Mutating a nanobody against a VRR-NUC domain-containing protein

The target, a VRR-NUC domain-containing protein from the Terrabacteria group: MREKTIEQKLVQAVKAKSGIAPKFVSPGFSGVPDRLILLPDGKCGFVEVKVPGGKPRPLQESRIRLLRRLGFLVFVLDDEIQIPHILSEIGGDSGGV

The starting nanobody, numbered sequentially along its chain: QVQLQESGGGLVQAGGSLRLSCAKSGRTFSRYDMGWFRQAPGKEREFVAAISARGRSTNYADSVKGRFTILRDKGMNTAYLQMNSLEPEDTAVYYCAAIYIITSKDIEVDFWGQGTQVTVSS

Co-folded model of the target and the binder:
């Protein structure tokens, strides 16, 4: 419930910025972040959702580090207050609508 | 492994300015949020400033807001701390940090630099 609520708020915030946030599922490549965030103009990032104060497990940490090494943005989201900052980093500061 | 090298420290009079640089190097090309921390003699290391991996979000300790600016270059391998209106209380060893996670509750650092001394005389 708590993690799912934060995730639902992320998806709604992405939609409000004209994006989509599909679940990222990769059989055979486990530990990938929960959501792929896609915003206009080809902006993208990955978000791993956690309960408040939660941290990635070792396999998830390995995937986060790999994706970052490849040049992708990856975030750990454990509080809805972070959502505007995450979307600003992915899509840039568009003035808040 | 990410390796961090600070430069630009030194002695400056109160009211003066310094610009610290932190170059990220090593065998990986991972992108990190970057930060600056400082430690005065006899005190704990304290957060100063952080900048997101793409440079679009910044955070500052209250004690430095309006005086310090964190920047990164377009290549994202170098972070800078522009320090203006320096006060004697800013005297410390300044450490560059490659940040793994910023959560609602703390900042986890993967790699620290070796530190550069900043001394502000009155």
């Amino acid at each position: 419930m708590r993690e799912k609520t934060i995730e639902q708020k992320l998806v709604q915030a992405v939609k409000a910025k004209s994006g989509i946030a599909p679940k990222f599922v990769s059989p055979g490549f486990s530990g990938v972040p929960d959501r792929l965030i896609l915003l206009p103009d080809g902006k993208c990032g990955f978000v791993e959702v956690k309960v408040p104060g939660g941290k990635p497990r070792p396999l998830q940490e390995s995937r986060i580090r790999l994706l970052r090494r490849l040049g992708f943005l990856v975030f750990v989201l454990d509080d809805e207050i972070q959502i505007p900052h995450i979307l600003s980093e992915i899509g840039g500061d568009s003035g808040g609508v | 492994q990410v390796q961090l090298q600070e430069s630009g420290g030194g002695l400056v009079q109160a009211g003066g300015s310094l610009r610290l640089s932190c170059a990220k190097s090593g065998r990986t090309f991972s992108r990190y949020d970057m930060g600056w921390f400082r430690q005065a003699p006899g005190k704990e290391r304290e957060f100063v400033a952080a900048i997101s991996a793409r440079g679009r979000s910044t955070n500052y300790a209250d004690s430095v807001k309006g005086r310090f600016t964190i920047l990164r270059d377009k290549g994202m391998n170098t972070a800078y701390l522009q320090m203006n209106s320096l006060e004697p209380e800013d005297t410390a060893v300044y450490y560059c940090a490659a940040i793994y996670i910023i959560t609602s509750k703390d900042i986890e650092v993967d790699f620290w630099g070796q530190g550069t001394q900043v001394t502000v005389s009155s």

All structures and binding effects described here were predicted by computation, not measured.

When Ser52→Asn was introduced in the binder's CDR2, the predicted complex was weaker than the starting one. Serine had hydrogen-bonded to target Glu89 and rested against it. The variant could not be placed on the target reliably, so I can only infer that the larger amide fitted this spot less well than a small hydroxyl.

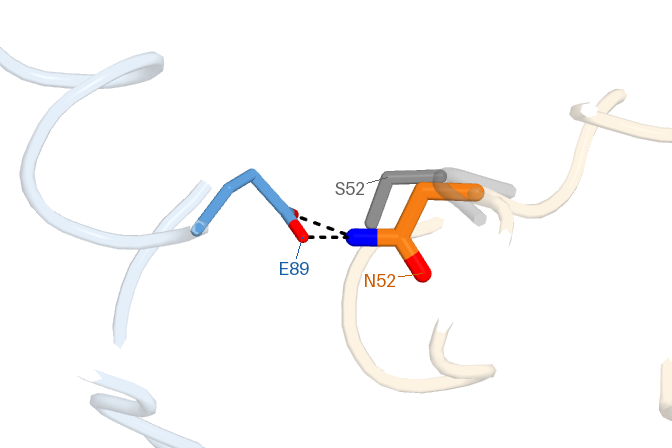
Ser52→Asn beside target Glu89, with the old side chain in gray, the new one in orange and the target in blue. In every panel, a dashed line is a polar contact in that particular model; a bond that most other predictions lack is treated as absent in the text.

For Phe29→Asn in CDR1, the predicted outcome was a gain in affinity, and this design became the parent. Both side chains only grazed target Arg68 and Arg69, with asparagine also brushing Gly71. The gain may have been indirect: binder Arg31 now lay against target Gly71 and hydrogen-bonded to its backbone, while binder Ser104 bonded to the backbone of target Gly53.

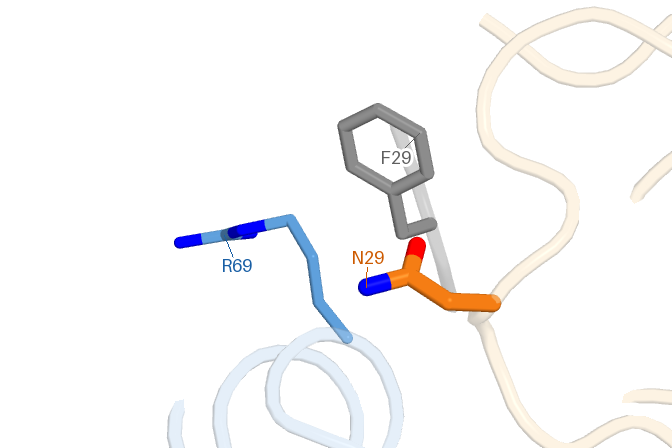
Phe29→Asn near target Arg69.

The Tyr100→Leu variant, in CDR3, had much higher predicted affinity than the parent and replaced it. Tyrosine had leaned on target Glu61, Ile64 and Arg65. Leucine kept only the Arg65 packing and the backbone hydrogen bond to target Arg68. However, binder Ser30 and Tyr32 settled against target Arg69 and Arg68 respectively, and binder Arg56 bonded to target Ser88. Despite some lost CDR3 contacts, removing the ring may have let the binder sit better along this helix.

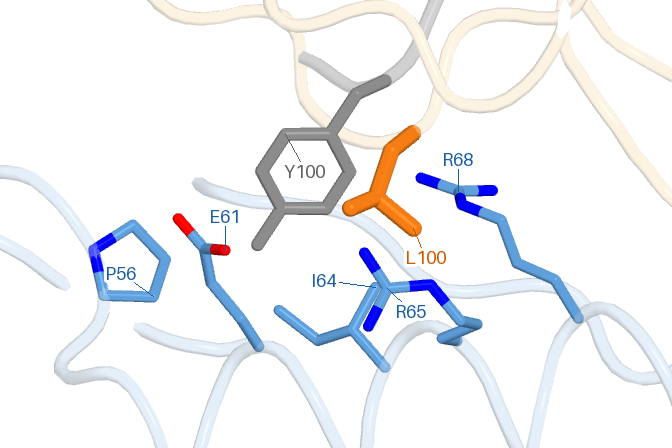
Tyr100→Leu among target Pro56, Glu61, Ile64, Arg65 and Arg68.

With Leu100→Val, the binder's modelled hold on the target loosened, so leucine stayed. Valine kept leucine's contacts and added packing on target Ile64 and Arg68, and binder Asp33 formed a salt bridge with that arginine. But neighboring Ile101 came off target Pro56, suggesting that the shorter, beta-branched side chain shifted the loop.

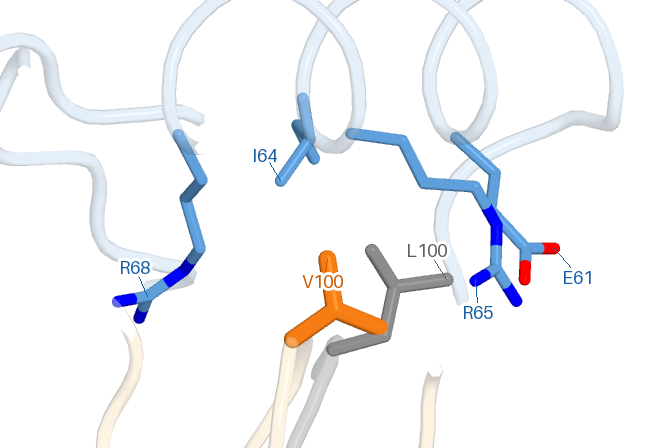
Leu100→Val with target Glu61, Ile64, Arg65 and Arg68.

In the Arg31→Tyr variant, the predicted hold was much weaker. Both residues at this CDR1 position lay across target Gly71, Phe72 and Leu73. Tyrosine's backbone still bonded to target Arg68, but the parent's link between the two main chains was gone. Perhaps a rigid ring could not follow this surface as a flexible chain could.

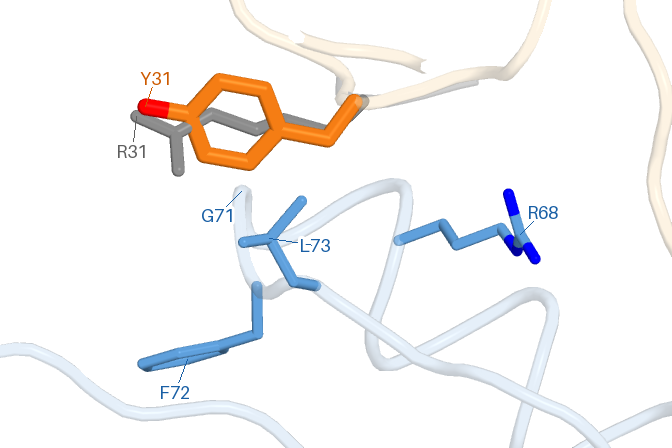
Arg31→Tyr against target Arg68, Gly71, Phe72 and Leu73.

Within the binder's CDR2, Arg54→Lys left predicted affinity about the same and was not kept. Lysine reproduced arginine's packing on target Leu73 and Glu89 and its backbone hydrogen bond to Glu89, so either long, basic side chain seemed to serve. The bond from binder Arg56 to target Ser88 disappeared here with no net cost, which makes it a poor explanation for other outcomes.

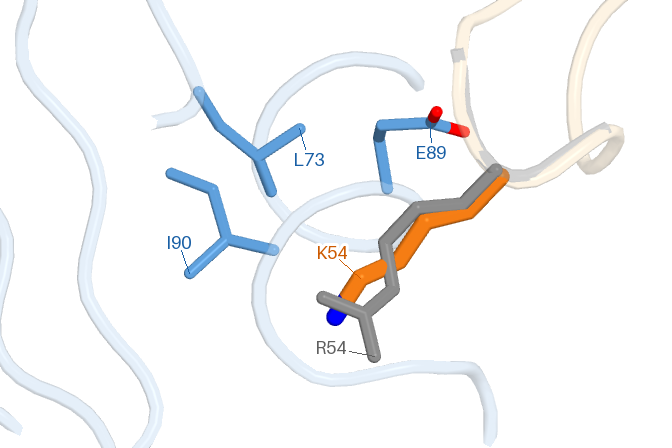
Arg54→Lys beside target Leu73, Glu89 and Ile90.

When Ser104→Asn was introduced in CDR3, the modelled complex was weaker. Serine had held target Asp78 through both backbone and side chain, whereas asparagine kept only the backbone bond. An amide can donate hydrogen bonds too, but the shorter hydroxyl was apparently better placed for this carboxylate.

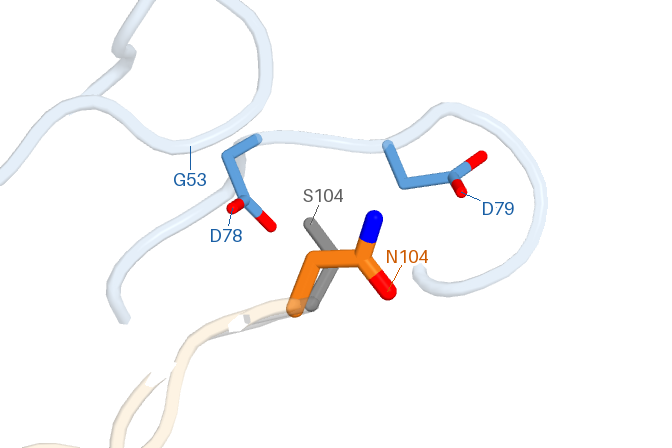
Ser104→Asn near target Gly53, Asp78 and Asp79.

For Ile101→Asp in CDR3, the prediction was a large loss of affinity. Isoleucine had nestled among target Pro56, Glu61, Ile64 and Val76, a mostly hydrophobic patch. No dependable binding arrangement emerged with aspartate. Burying a charge there, close to the like charge of Glu61, would probably be costly.

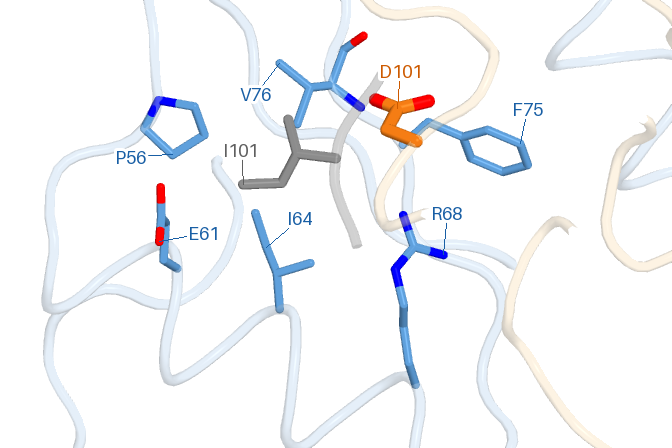
Ile101→Asp laid onto the parent's pose, with target Pro56, Glu61, Ile64, Arg68, Phe75 and Val76.

The Leu100→Phe variant's computed affinity was far below the parent's. Like the original tyrosine, phenylalanine reached target Glu61 and Ile64 as well as Arg65. Meanwhile binder Arg31 lost its main-chain link to target Arg68, and binder Tyr32 stopped packing on that residue. Both aromatics thus seemed to gain local contact at the expense of CDR1's fit.

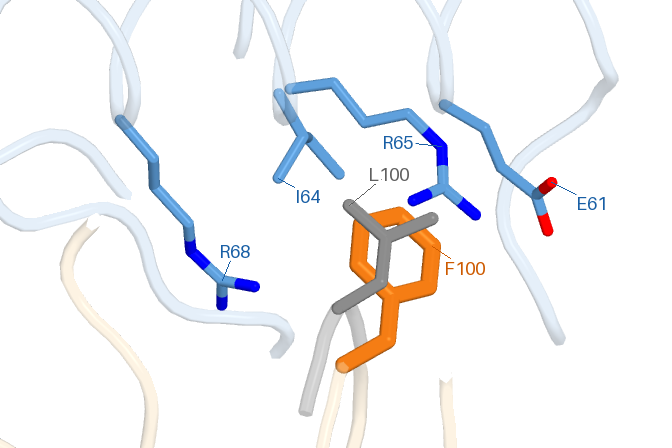
Leu100→Phe with target Glu61, Ile64, Arg65 and Arg68.

With Ile101→Leu, the predicted hold loosened. Leucine still touched target Pro56 and Glu61 but no longer packed on Ile64 or Val76. Since the two side chains are isomers, the patch appeared to select for branching pattern as well as hydrophobicity.

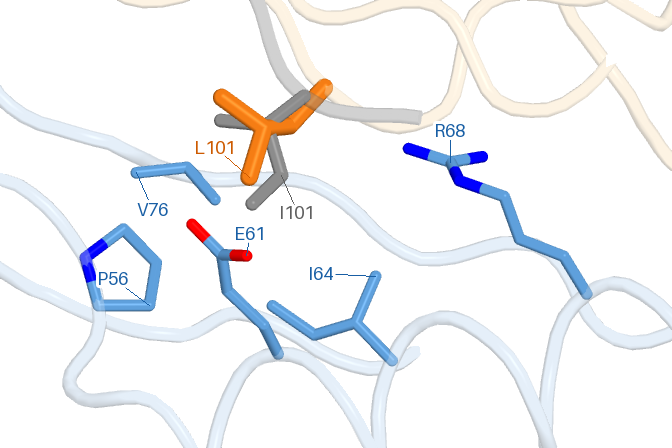
Ile101→Leu among target Pro56, Glu61, Ile64, Arg68 and Val76.

In the Ser57→Gly variant, the modelled hold was essentially unchanged, and the parent was retained. This CDR2 serine had only skimmed target His85 and Glu89, and glycine skimmed Glu89 alone. There was probably little to lose by removing the side chain.

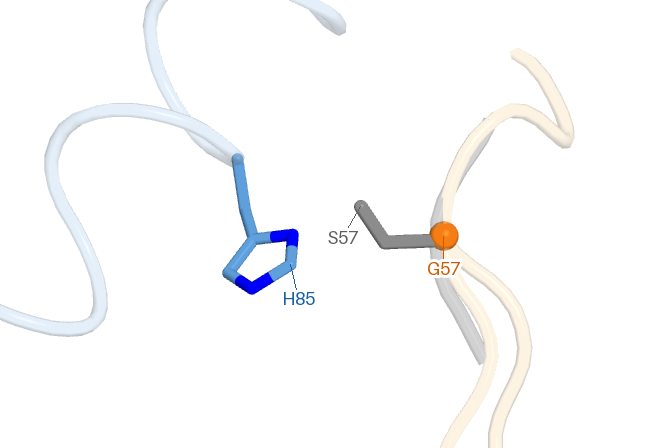
Ser57→Gly near target His85.

Within the binder, Leu100→Pro sharply decreased predicted affinity. Proline preserved the packing on target Arg65 and the backbone bond to Arg68, and binder Asp33 and Glu108 gained salt bridges to target Arg68 and Arg65 respectively. However, binder Ile101 lost touch with target Val76. Proline's constrained backbone may have pulled its neighbor out of place, as valine seemed to.

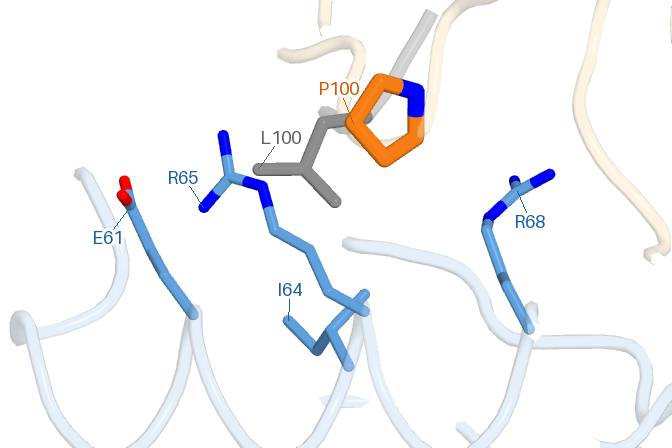
Leu100→Pro with target Glu61, Ile64, Arg65 and Arg68.

When Tyr32→Arg was introduced in CDR1, the predicted complex was much weaker. Tyrosine had rested on target Arg68 and hydrogen-bonded to Arg69. Arginine found no lasting contact, and binder Arg31 lost its main-chain link to target Arg68. This arginine-rich helix likely repelled the added positive charge.

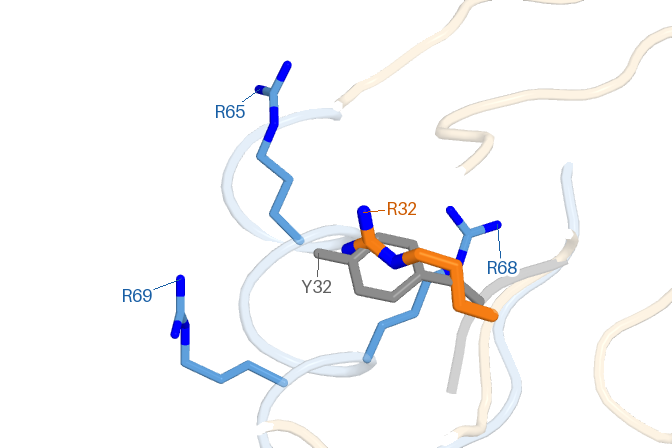
Tyr32→Arg facing target Arg65, Arg68 and Arg69.

For Ala53→Leu in CDR2, the computed outcome was a loss of affinity. Both residues bonded to target Glu89 through their backbone, and the larger side chain added no packing. Nearby binder residues gained contacts, but binder Arg54 slipped off target Leu73 and Ile101 off target Val76. The extra bulk may have nudged the binder out of position.

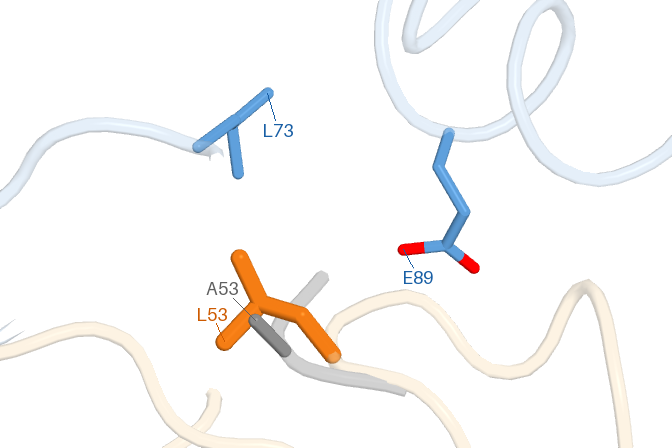
Ala53→Leu beside target Leu73 and Glu89.

The Ser30→Trp variant, in CDR1, had higher predicted affinity and became the parent, carrying Asn29 and Leu100 along. Serine had simply rested against target Arg69. Tryptophan packed there too and added a hydrogen bond to that residue's backbone. An indole offers both a broad face for arginine and an NH donor, which plausibly explains the gain.

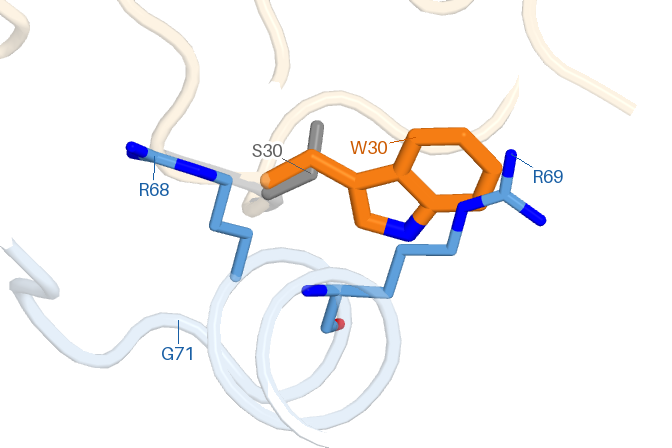
Ser30→Trp near target Arg68, Arg69 and Gly71.

With Arg31→Tyr, now on the Trp30 parent, the modelled hold loosened greatly. Tyrosine again covered target Gly71, Phe72 and Leu73, but this time both backbone hydrogen bonds to target Arg68 vanished. Binder Tyr32 and Leu100 also lost packing on target Arg69 and Ile64 respectively. On both parents, the ring seemed to unseat CDR1.

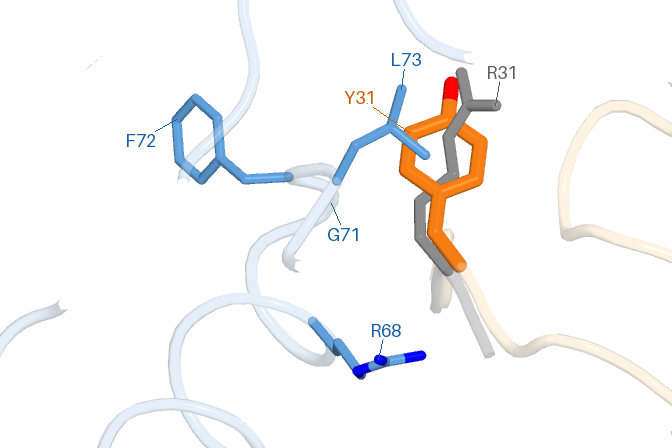
Arg31→Tyr on the Trp30 parent, with target Arg68, Gly71, Phe72 and Leu73.

In the Arg31→Glu variant, the predicted hold was weaker. Glutamate kept all of arginine's contacts with target Arg68, Gly71, Phe72 and Leu73, so these do not explain the loss. Elsewhere, binder Asp33 came close to the like charge of target Glu89, and binder Arg54 lost bonds to the backbone of target Glu89 and Ile90. Flexibility may have preserved the local fit while the reversed charge disturbed the surroundings.

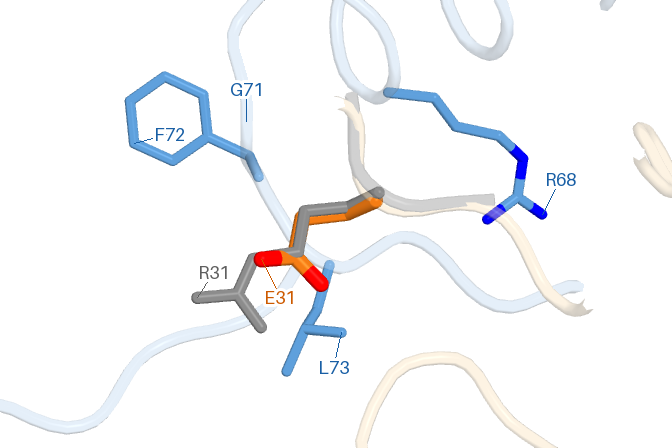
Arg31→Glu against target Arg68, Gly71, Phe72 and Leu73.

Within the binder's CDR3, Asp110→Leu greatly decreased predicted affinity. Aspartate had packed on target Arg65 and formed salt bridges with both Arg65 and Arg69. The variant's position on the target was too uncertain to read contacts from, but leucine cannot form those bridges, and their loss is the likely cause.

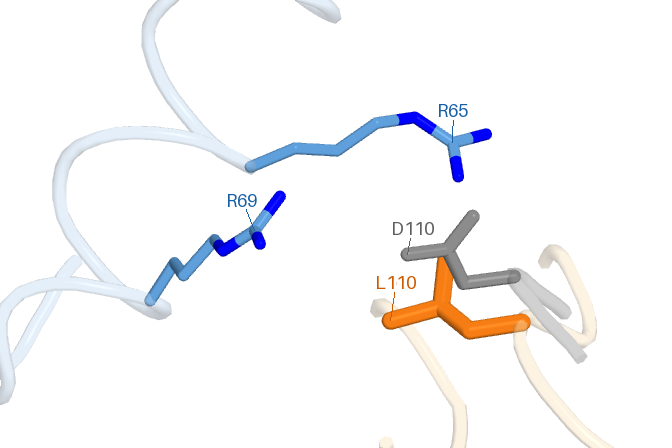
Asp110→Leu facing target Arg65 and Arg69.

The best design overall combined Phe29→Asn, Ser30→Trp and Tyr100→Leu. It had a confidently modelled interface and was predicted to bind far better than the starting nanobody.

Its sequence: QVQLQESGGGLVQAGGSLRLSCAKSGRTNWRYDMGWFRQAPGKEREFVAAISARGRSTNYADSVKGRFTILRDKGMNTAYLQMNSLEPEDTAVYYCAAILIITSKDIEVDFWGQGTQVTVSS

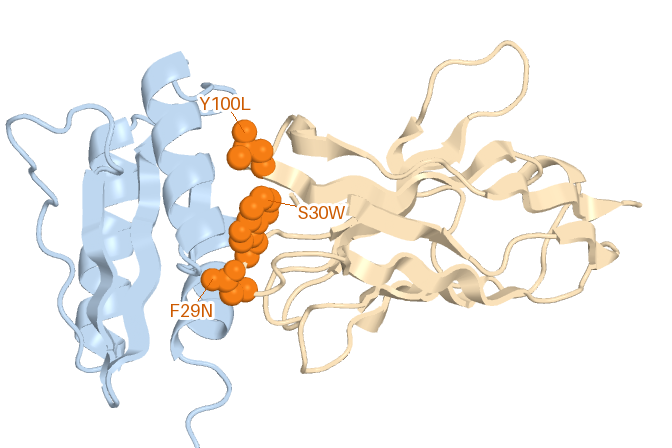
The final complex, with the target in pale blue, the binder in pale orange and the mutated side chains as orange spheres.

The predictions favor a binder that fits closely along the target helix bearing Arg65, Arg68 and Arg69. That meant tryptophan at binder position 30, tyrosine at 32 and aspartate at 110, with asparagine preferred to phenylalanine at 29. Arginine did best at 31, lying across target Gly71 to Leu73 with its backbone bonded to Arg68. Leucine beat both larger and smaller residues at 100, and isoleucine at 101 best filled the patch around target Pro56, Ile64 and Val76. Target Glu89 and Asp78 favored small hydroxyls at binder positions 52 and 104, with a small residue at 53. Position 54 accepted arginine or lysine, and 57 tolerated glycine.

The same predictions argue against aromatics, valine or proline at 100, tyrosine or glutamate at 31, positive charge at 32, negative charge at 101 and removing the acid at 110. They also warn against judging a mutation only by its own contacts, since several weaker designs kept or added contacts locally while neighboring residues lost theirs.